The target is the small subunit of nitrite reductase (NADH) from Gammaproteobacteria.

Target sequence: MRGANLAVAIEFEESTEWMDVCALDDLVPWYGGCALVQGRQVAIFYLNEDGLYAIDNYDPIGKANVLHRGIVGDINGELVVASPLYKQHFSLITGQCLEKKEAHVETYAVRVVAGRVHIGVRVPD

Starting minibinder sequence: NDDVDLSEREMVDYVDKLSEKDEKDIESYANKVELKLLEKGENGFLSKKNQRKVDKVIVELFELYLQ

Backbone model:
Amino acid sequence: MRGANLAVAIEFEESTEWMDVCALDDLVPWYGGCALVQGRQVAIFYLNEDGLYAIDNYDPIGKANVLHRGIVGDINGELVVASPLYKQHFSLITGQCLEKKEAHVETYAVRVVAGRVHIGVRVPD
Amino acid sequence: NDDVDLSEREMVDYVDKLSEKDEKDIESYANKVELKLLEKGENGFLSKKNQRKVDKVIVELFELYLQ
Repeated sequence: MRGANLAVAIEFEESTEWMDVCALDDLVPWYGGCALVQGRQVAIFYLNEDGLYAIDNYDPIGKANVLHRGIVGDINGELVVASPLYKQHFSLITGQCLEKKEAHVETYAVRVVAGRVHIGVRVPD
Repeated sequence: NDDVDLSEREMVDYVDKLSEKDEKDIESYANKVELKLLEKGENGFLSKKNQRKVDKVIVELFELYLQ
């Protein structure tokens, strides 16, 4: 177990860095905001009581950073954003494209601390 | 909701008139402007004011491509 503990510790020490990006009041409910977090554009969606979500801003089908300008909706109970380019829907929960199963975007942990929105980013060793 | 429909309708109107390549060109240009504004933003955040600047660039480019 000692060699396994070191390997497990390395994997669990892949740390999450929480980045303060904005006040919650800087977000317009049901519209996307955008932040540059450690060189990545992150789309941020504040949906009031339905939650706070963050995904890559990059649409891998349309090949442009556009998802924060997308239209938020609900398809069969699943919260999604429709890309402004080709209207594919990406789950705000899983990042999965609903129309094209091989396409997905990364999701990010998000939390509010003292009225401020923080995005969690995994920092590689 | 009707607010979401109005926003989508405006964007669909432009998209229906342009080729997919032209739309990608416009977004690529707007992304360059957007990235500069993100880099200068407090904590990397795109303020509401700066979001509106990007939106205006996009609309102006759509109009230019439709001439």

All structures and outcomes here are computed predictions, not experimental measurements.

## Trial 1: Position 27

Problem: The binder's Glu27, in helix 2, touches target Val66 and Leu85 and forms a salt bridge with Arg69. Does changing glutamate 27 to valine leave predicted binding unchanged?

Solution: No, predicted binding goes up, and this design becomes the baseline. Valine only grazes target Ala64, Val66 and Leu85, but binder helix 1 gains contacts with target Pro84, Tyr86 and Lys87. The smaller side chain may let that helix settle closer.

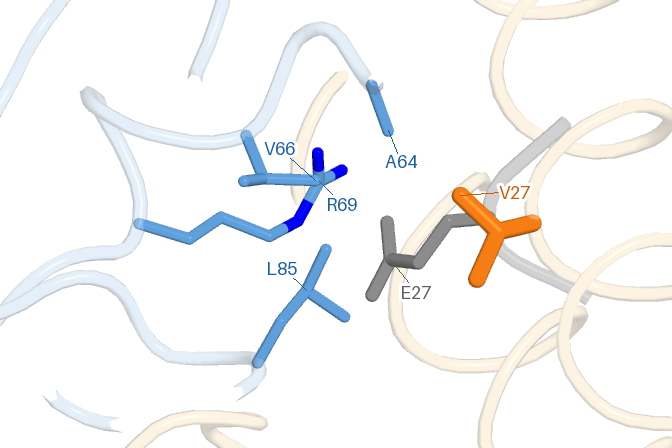
Glutamate 27 (gray) to valine (orange), with target Ala64, Val66, Arg69 and Leu85 in blue. Throughout, dashed lines are the polar contacts of just the one model drawn; the discussion ignores those that don't recur across predictions.

## Trial 2: Position 27

Problem: The binder's Val27 makes only those light contacts. How does valine 27 to phenylalanine affect predicted affinity?

Solution: Predicted affinity decreases, so valine stays. The ring rests against target Val66, Arg69 and Leu85, but helix 1 loses its new contacts, perhaps levered away by the bulk.

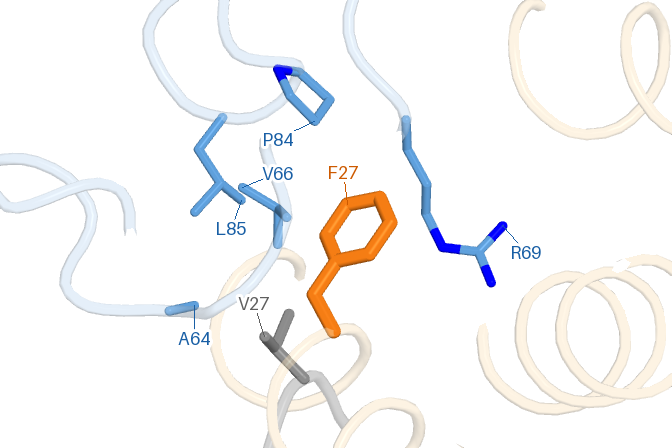
Valine 27 to phenylalanine, with target Val66, Arg69 and Leu85.

## Trial 3: Position 38

Problem: The binder's Leu38, in helix 2, nestles against target Cys34, Ala35, Leu36 and Gln41. True or false: leucine 38 to isoleucine is predicted to favor binding.

Solution: False; it is predicted to disfavor binding strongly. No reliable bound arrangement emerges, so we can only suspect that branching near the backbone fits poorly here.

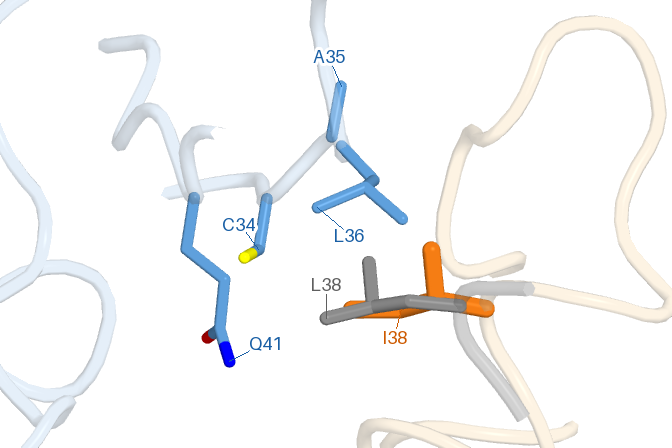
Leucine 38 to isoleucine, with target Cys34, Ala35, Leu36 and Gln41.

## Trial 4: Position 7

Problem: The binder's Ser7, in a loop, brushes target Arg69. Does serine 7 to aspartate leave predicted binding unchanged?

Solution: Yes, essentially, and serine stays. Aspartate finds no lasting partner, despite the nearby positive charge.

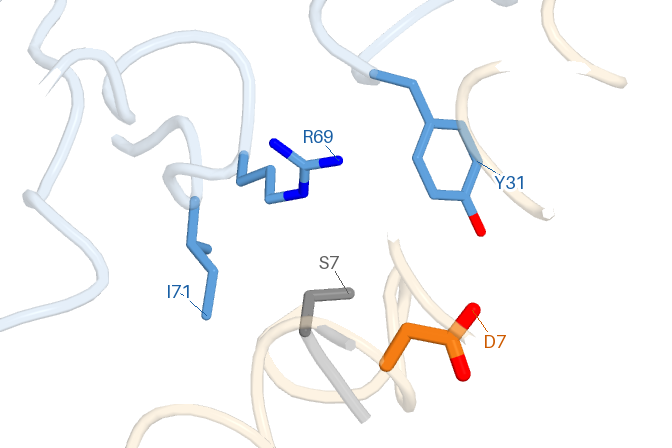
Serine 7 to aspartate, with target Tyr31, Arg69 and Ile71.

## Trial 5: Position 8

Problem: The binder's Glu8, in helix 1, has no consistent target contact. Evaluate the effect of glutamate 8 to proline on predicted affinity.

Solution: Predicted affinity increases, and Pro8 joins Val27 in the baseline. Proline sits against target Tyr31, Arg69, Gly70 and Ile71, where its compact nonpolar ring probably anchors the helix's beginning. Among other shifts, binder Asp16 gains a salt bridge to target Lys87, and binder Glu20 a hydrogen bond to target Tyr86.

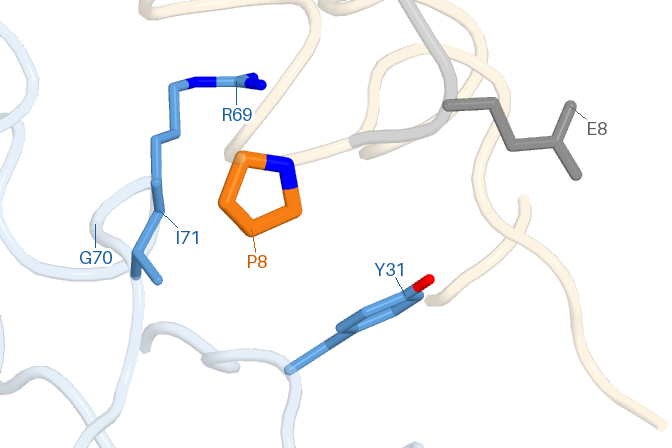
Glutamate 8 to proline, old binder overlaid on the new pose, with target Tyr31, Arg69, Gly70 and Ile71.

## Trial 6: Position 38

Problem: The binder's Leu38 now touches target Cys34, Ala35 and Gln41. True or false: relative to the baseline, leucine 38 to methionine is expected to favor binding.

Solution: False; it is expected to weaken binding. Methionine keeps those contacts and adds target Leu36, but binder Pro8 loses target Arg69. Leucine's shape seems to matter more than extra reach.

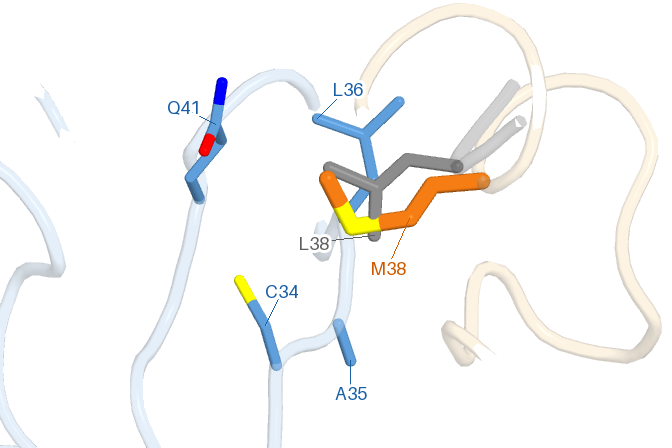
Leucine 38 to methionine, with target Cys34, Ala35, Leu36 and Gln41.

## Trial 7: Position 9

Problem: The binder's Arg9, in helix 1, skims target Ile71. Does arginine 9 to glutamate leave predicted binding unchanged?

Solution: No, predicted binding falls sharply. Glutamate holds no contact, and binder Pro8 loses target Tyr31, Arg69 and Gly70. Reversing the charge may unsettle this already acidic end of the binder.

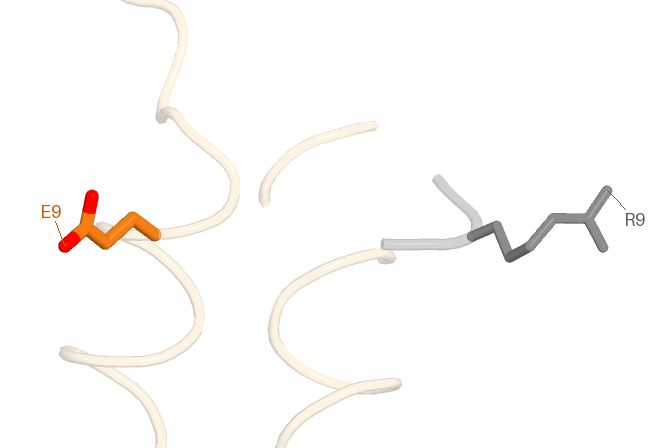
Arginine 9 to glutamate, old binder overlaid on the new pose.

## Trial 8: Position 8

Problem: The binder's Pro8 meets target Tyr31, Arg69, Gly70 and Ile71. What does proline 8 to lysine do to computed affinity?

Solution: Computed affinity decreases. Lysine makes no stable contact, and helix 1 rearranges its interactions. Like glutamate, it is probably too flexible and polar for this patch.

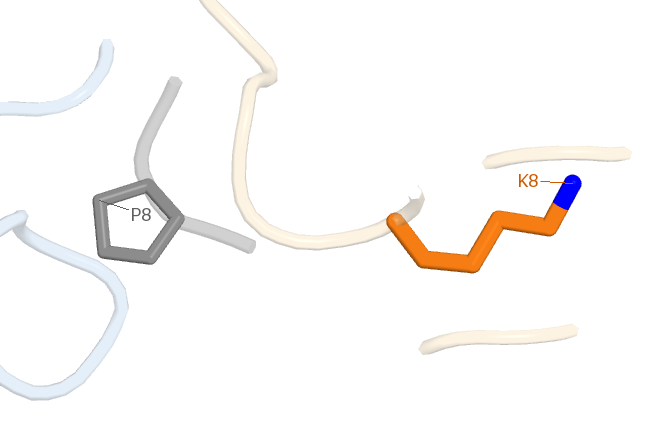
Proline 8 to lysine, old binder overlaid on the new pose.

## Trial 9: Position 39

Problem: The binder's Glu39, in helix 2, lightly touches target Leu36. True or false: glutamate 39 to histidine is predicted to favor binding.

Solution: False; predicted binding is about the same, and glutamate stays. Histidine leans more fully on target Leu36, but that contact apparently adds little.

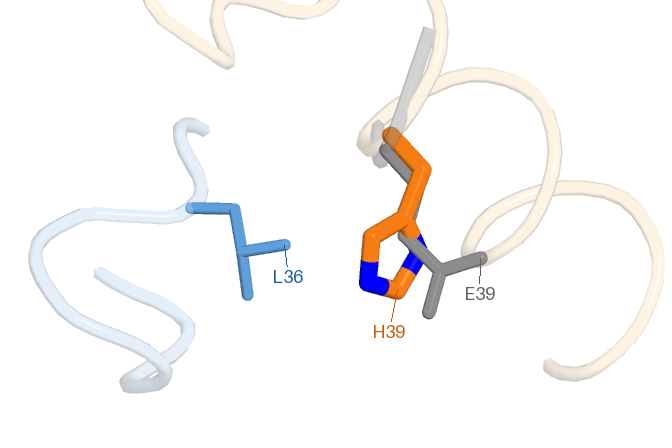
Glutamate 39 to histidine, with target Leu36.

## Trial 10: Position 24

Problem: The binder's Lys24, in helix 2, grazes target Tyr86. Does lysine 24 to alanine leave modelled binding unchanged?

Solution: Yes, roughly, and the baseline stands. Alanine has no steady partner, and binder Glu20 loses its hydrogen bond to target Tyr86, suggesting that neither interaction is essential.

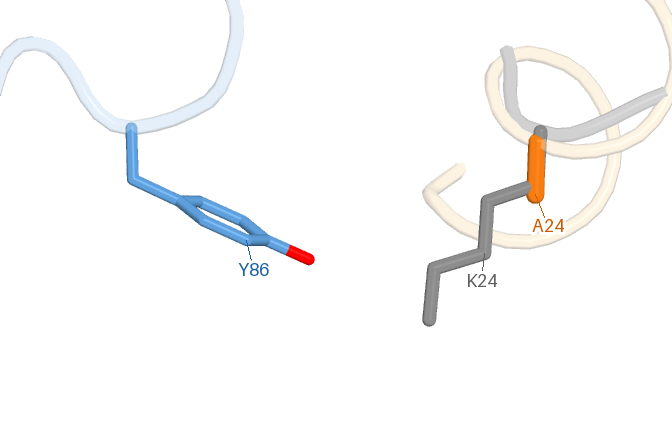
Lysine 24 to alanine, with target Tyr86.

## Trial 11: Position 45

Problem: The binder's Phe45, in a loop, lies against target Val21, Cys22, Asp26 and Leu27. Evaluate the effect of phenylalanine 45 to tyrosine on predicted affinity.

Solution: Predicted affinity shows no discernible change, so phenylalanine stays. Tyrosine keeps those contacts and adds a hydrogen bond to the backbone of target Asp26. The shared ring probably does the work.

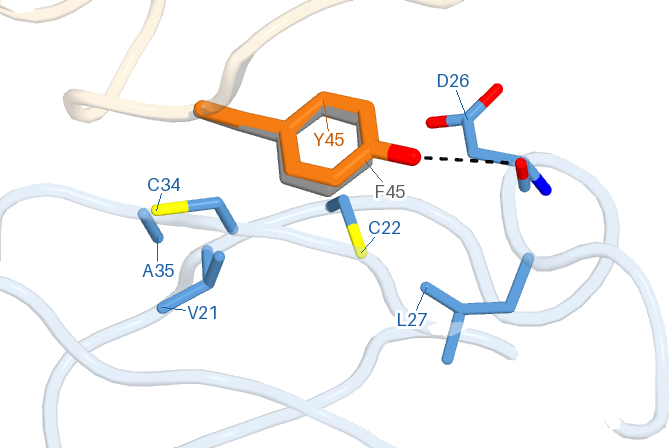
Phenylalanine 45 to tyrosine, with target Val21, Cys22, Asp26 and Leu27.

## Trial 12: Position 2

Problem: The binder's Asp2, in the opening loop, makes no lasting target contact. True or false: aspartate 2 to threonine is expected to favor binding.

Solution: False; expected binding is essentially unaffected, and the replacement is dropped. Threonine likewise finds no partner.

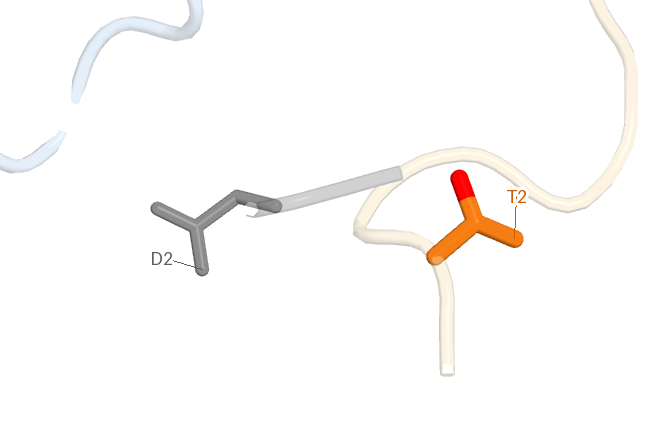
Aspartate 2 to threonine, old binder overlaid on the new pose.

## Trial 13: Position 27

Problem: The binder's Val27 still brushes target Ala64, Val66 and Leu85. With binder Pro8 present, does valine 27 to phenylalanine leave predicted binding unchanged?

Solution: Yes, this time it is about level, and valine stays. The ring presses on target Val66 and Leu85 without costing helix 1 its contacts. Perhaps Pro8 steadies that helix enough to tolerate the bulk.

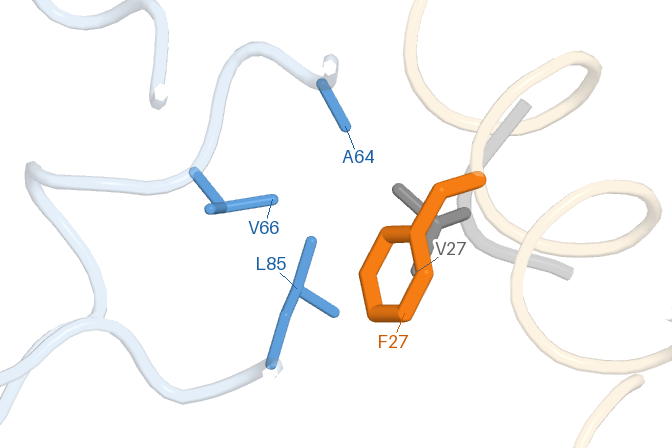
Valine 27 to phenylalanine, with target Ala64, Val66 and Leu85.

## Trial 14: Position 16

Problem: The binder's Asp16, in helix 1, forms a salt bridge with target Lys87. How does aspartate 16 to phenylalanine affect computed affinity?

Solution: Computed affinity decreases greatly. Phenylalanine gains no firm contact, and binder Pro8 loses target Tyr31, Arg69 and Gly70. The lost charge pair probably helps position the whole helix.

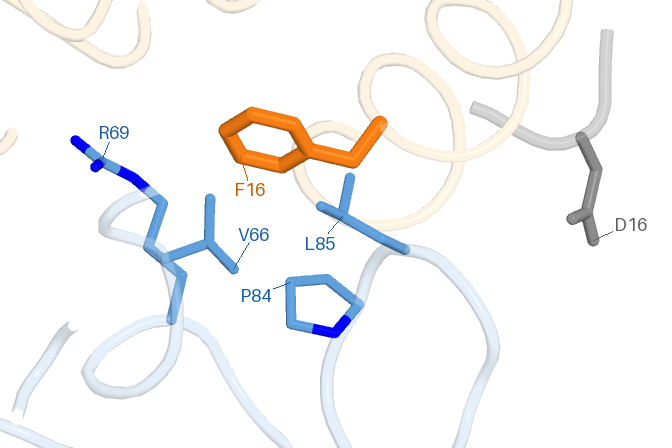
Aspartate 16 to phenylalanine, old binder overlaid on the new pose, with target Val66, Arg69, Pro84 and Leu85.

## Trial 15: Position 23

Problem: The binder's Glu23, in helix 2, just reaches target Leu85. True or false: glutamate 23 to lysine is predicted to favor binding.

Solution: False; predicted binding hardly moves, and glutamate stays. Lysine only skims target Leu85 and Tyr86, so the sign of the charge seems unimportant here.

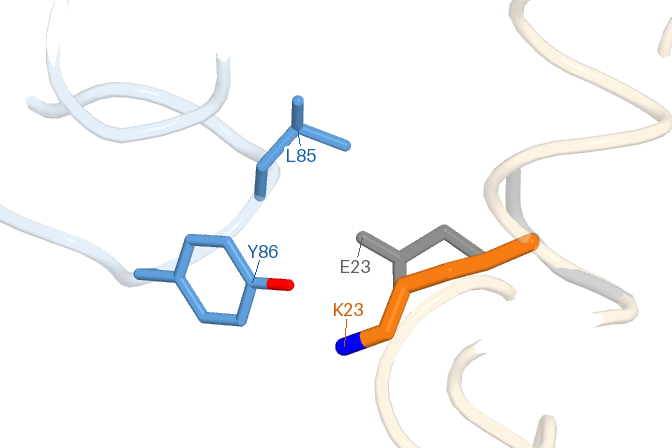
Glutamate 23 to lysine, with target Leu85 and Tyr86.

## Trial 16: Position 58

Problem: The binder's Ile58, in helix 3, rests against target Arg69. Does isoleucine 58 to alanine leave predicted binding unchanged?

Solution: No, predicted binding drops steeply. Alanine loses that contact, and binder Val12, Glu20 and Phe45 also lose packing. Isoleucine's bulk may brace the arginine and the interface around it.

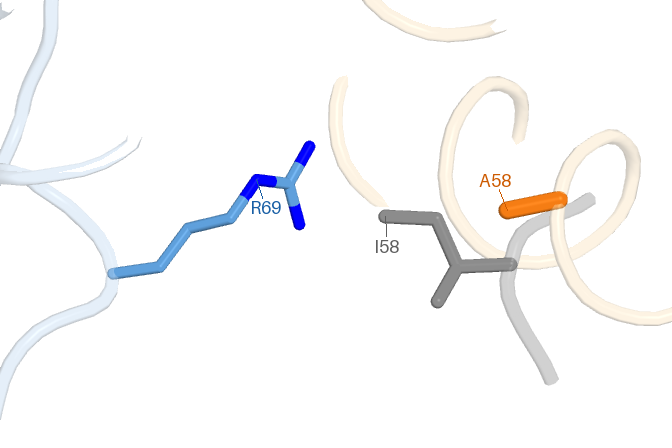
Isoleucine 58 to alanine, with target Arg69.

## The design and its interface

The best design combines glutamate 27 to valine with glutamate 8 to proline, and is predicted to bind far better than the start.

Final sequence: NDDVDLSPREMVDYVDKLSEKDEKDIVSYANKVELKLLEKGENGFLSKKNQRKVDKVIVELFELYLQ

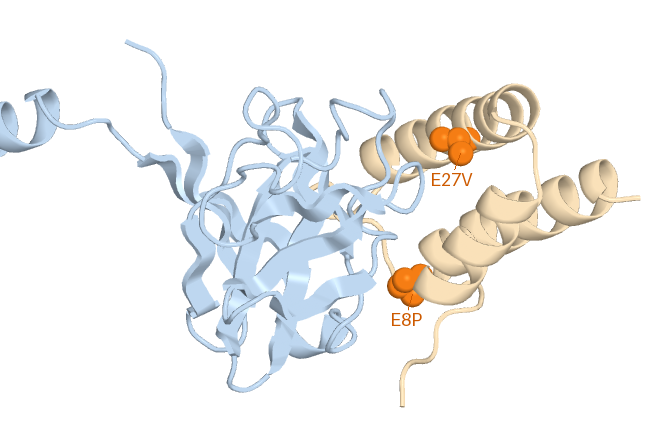
The final complex, with the target pale blue, the binder pale orange and its Pro8 and Val27 side chains as orange spheres.

The predictions favor a binder with proline at position 8 against target Tyr31 and Ile71, aspartate at 16 paired with target Lys87, and arginine kept at 9. They also favor leucine at 38 against target Cys34 and Ala35, and isoleucine's nonpolar bulk at 58 against target Arg69. Compact valine suits 27, where phenylalanine matches it only alongside Pro8, and either phenylalanine or tyrosine serves at 45.

In the model, binder Glu34 and Asp55 also form salt bridges with target Arg69, while binder Gly44 and Leu46 make backbone hydrogen bonds with target Leu36 and Cys34, though no trial tests these positions.

The predictions disfavor long charged side chains at 8, glutamate at 9 or 27, phenylalanine at 16, alanine at 58, and even the similar isoleucine or methionine at 38. Above all, they favor keeping helix 1 seated over adding isolated contacts elsewhere.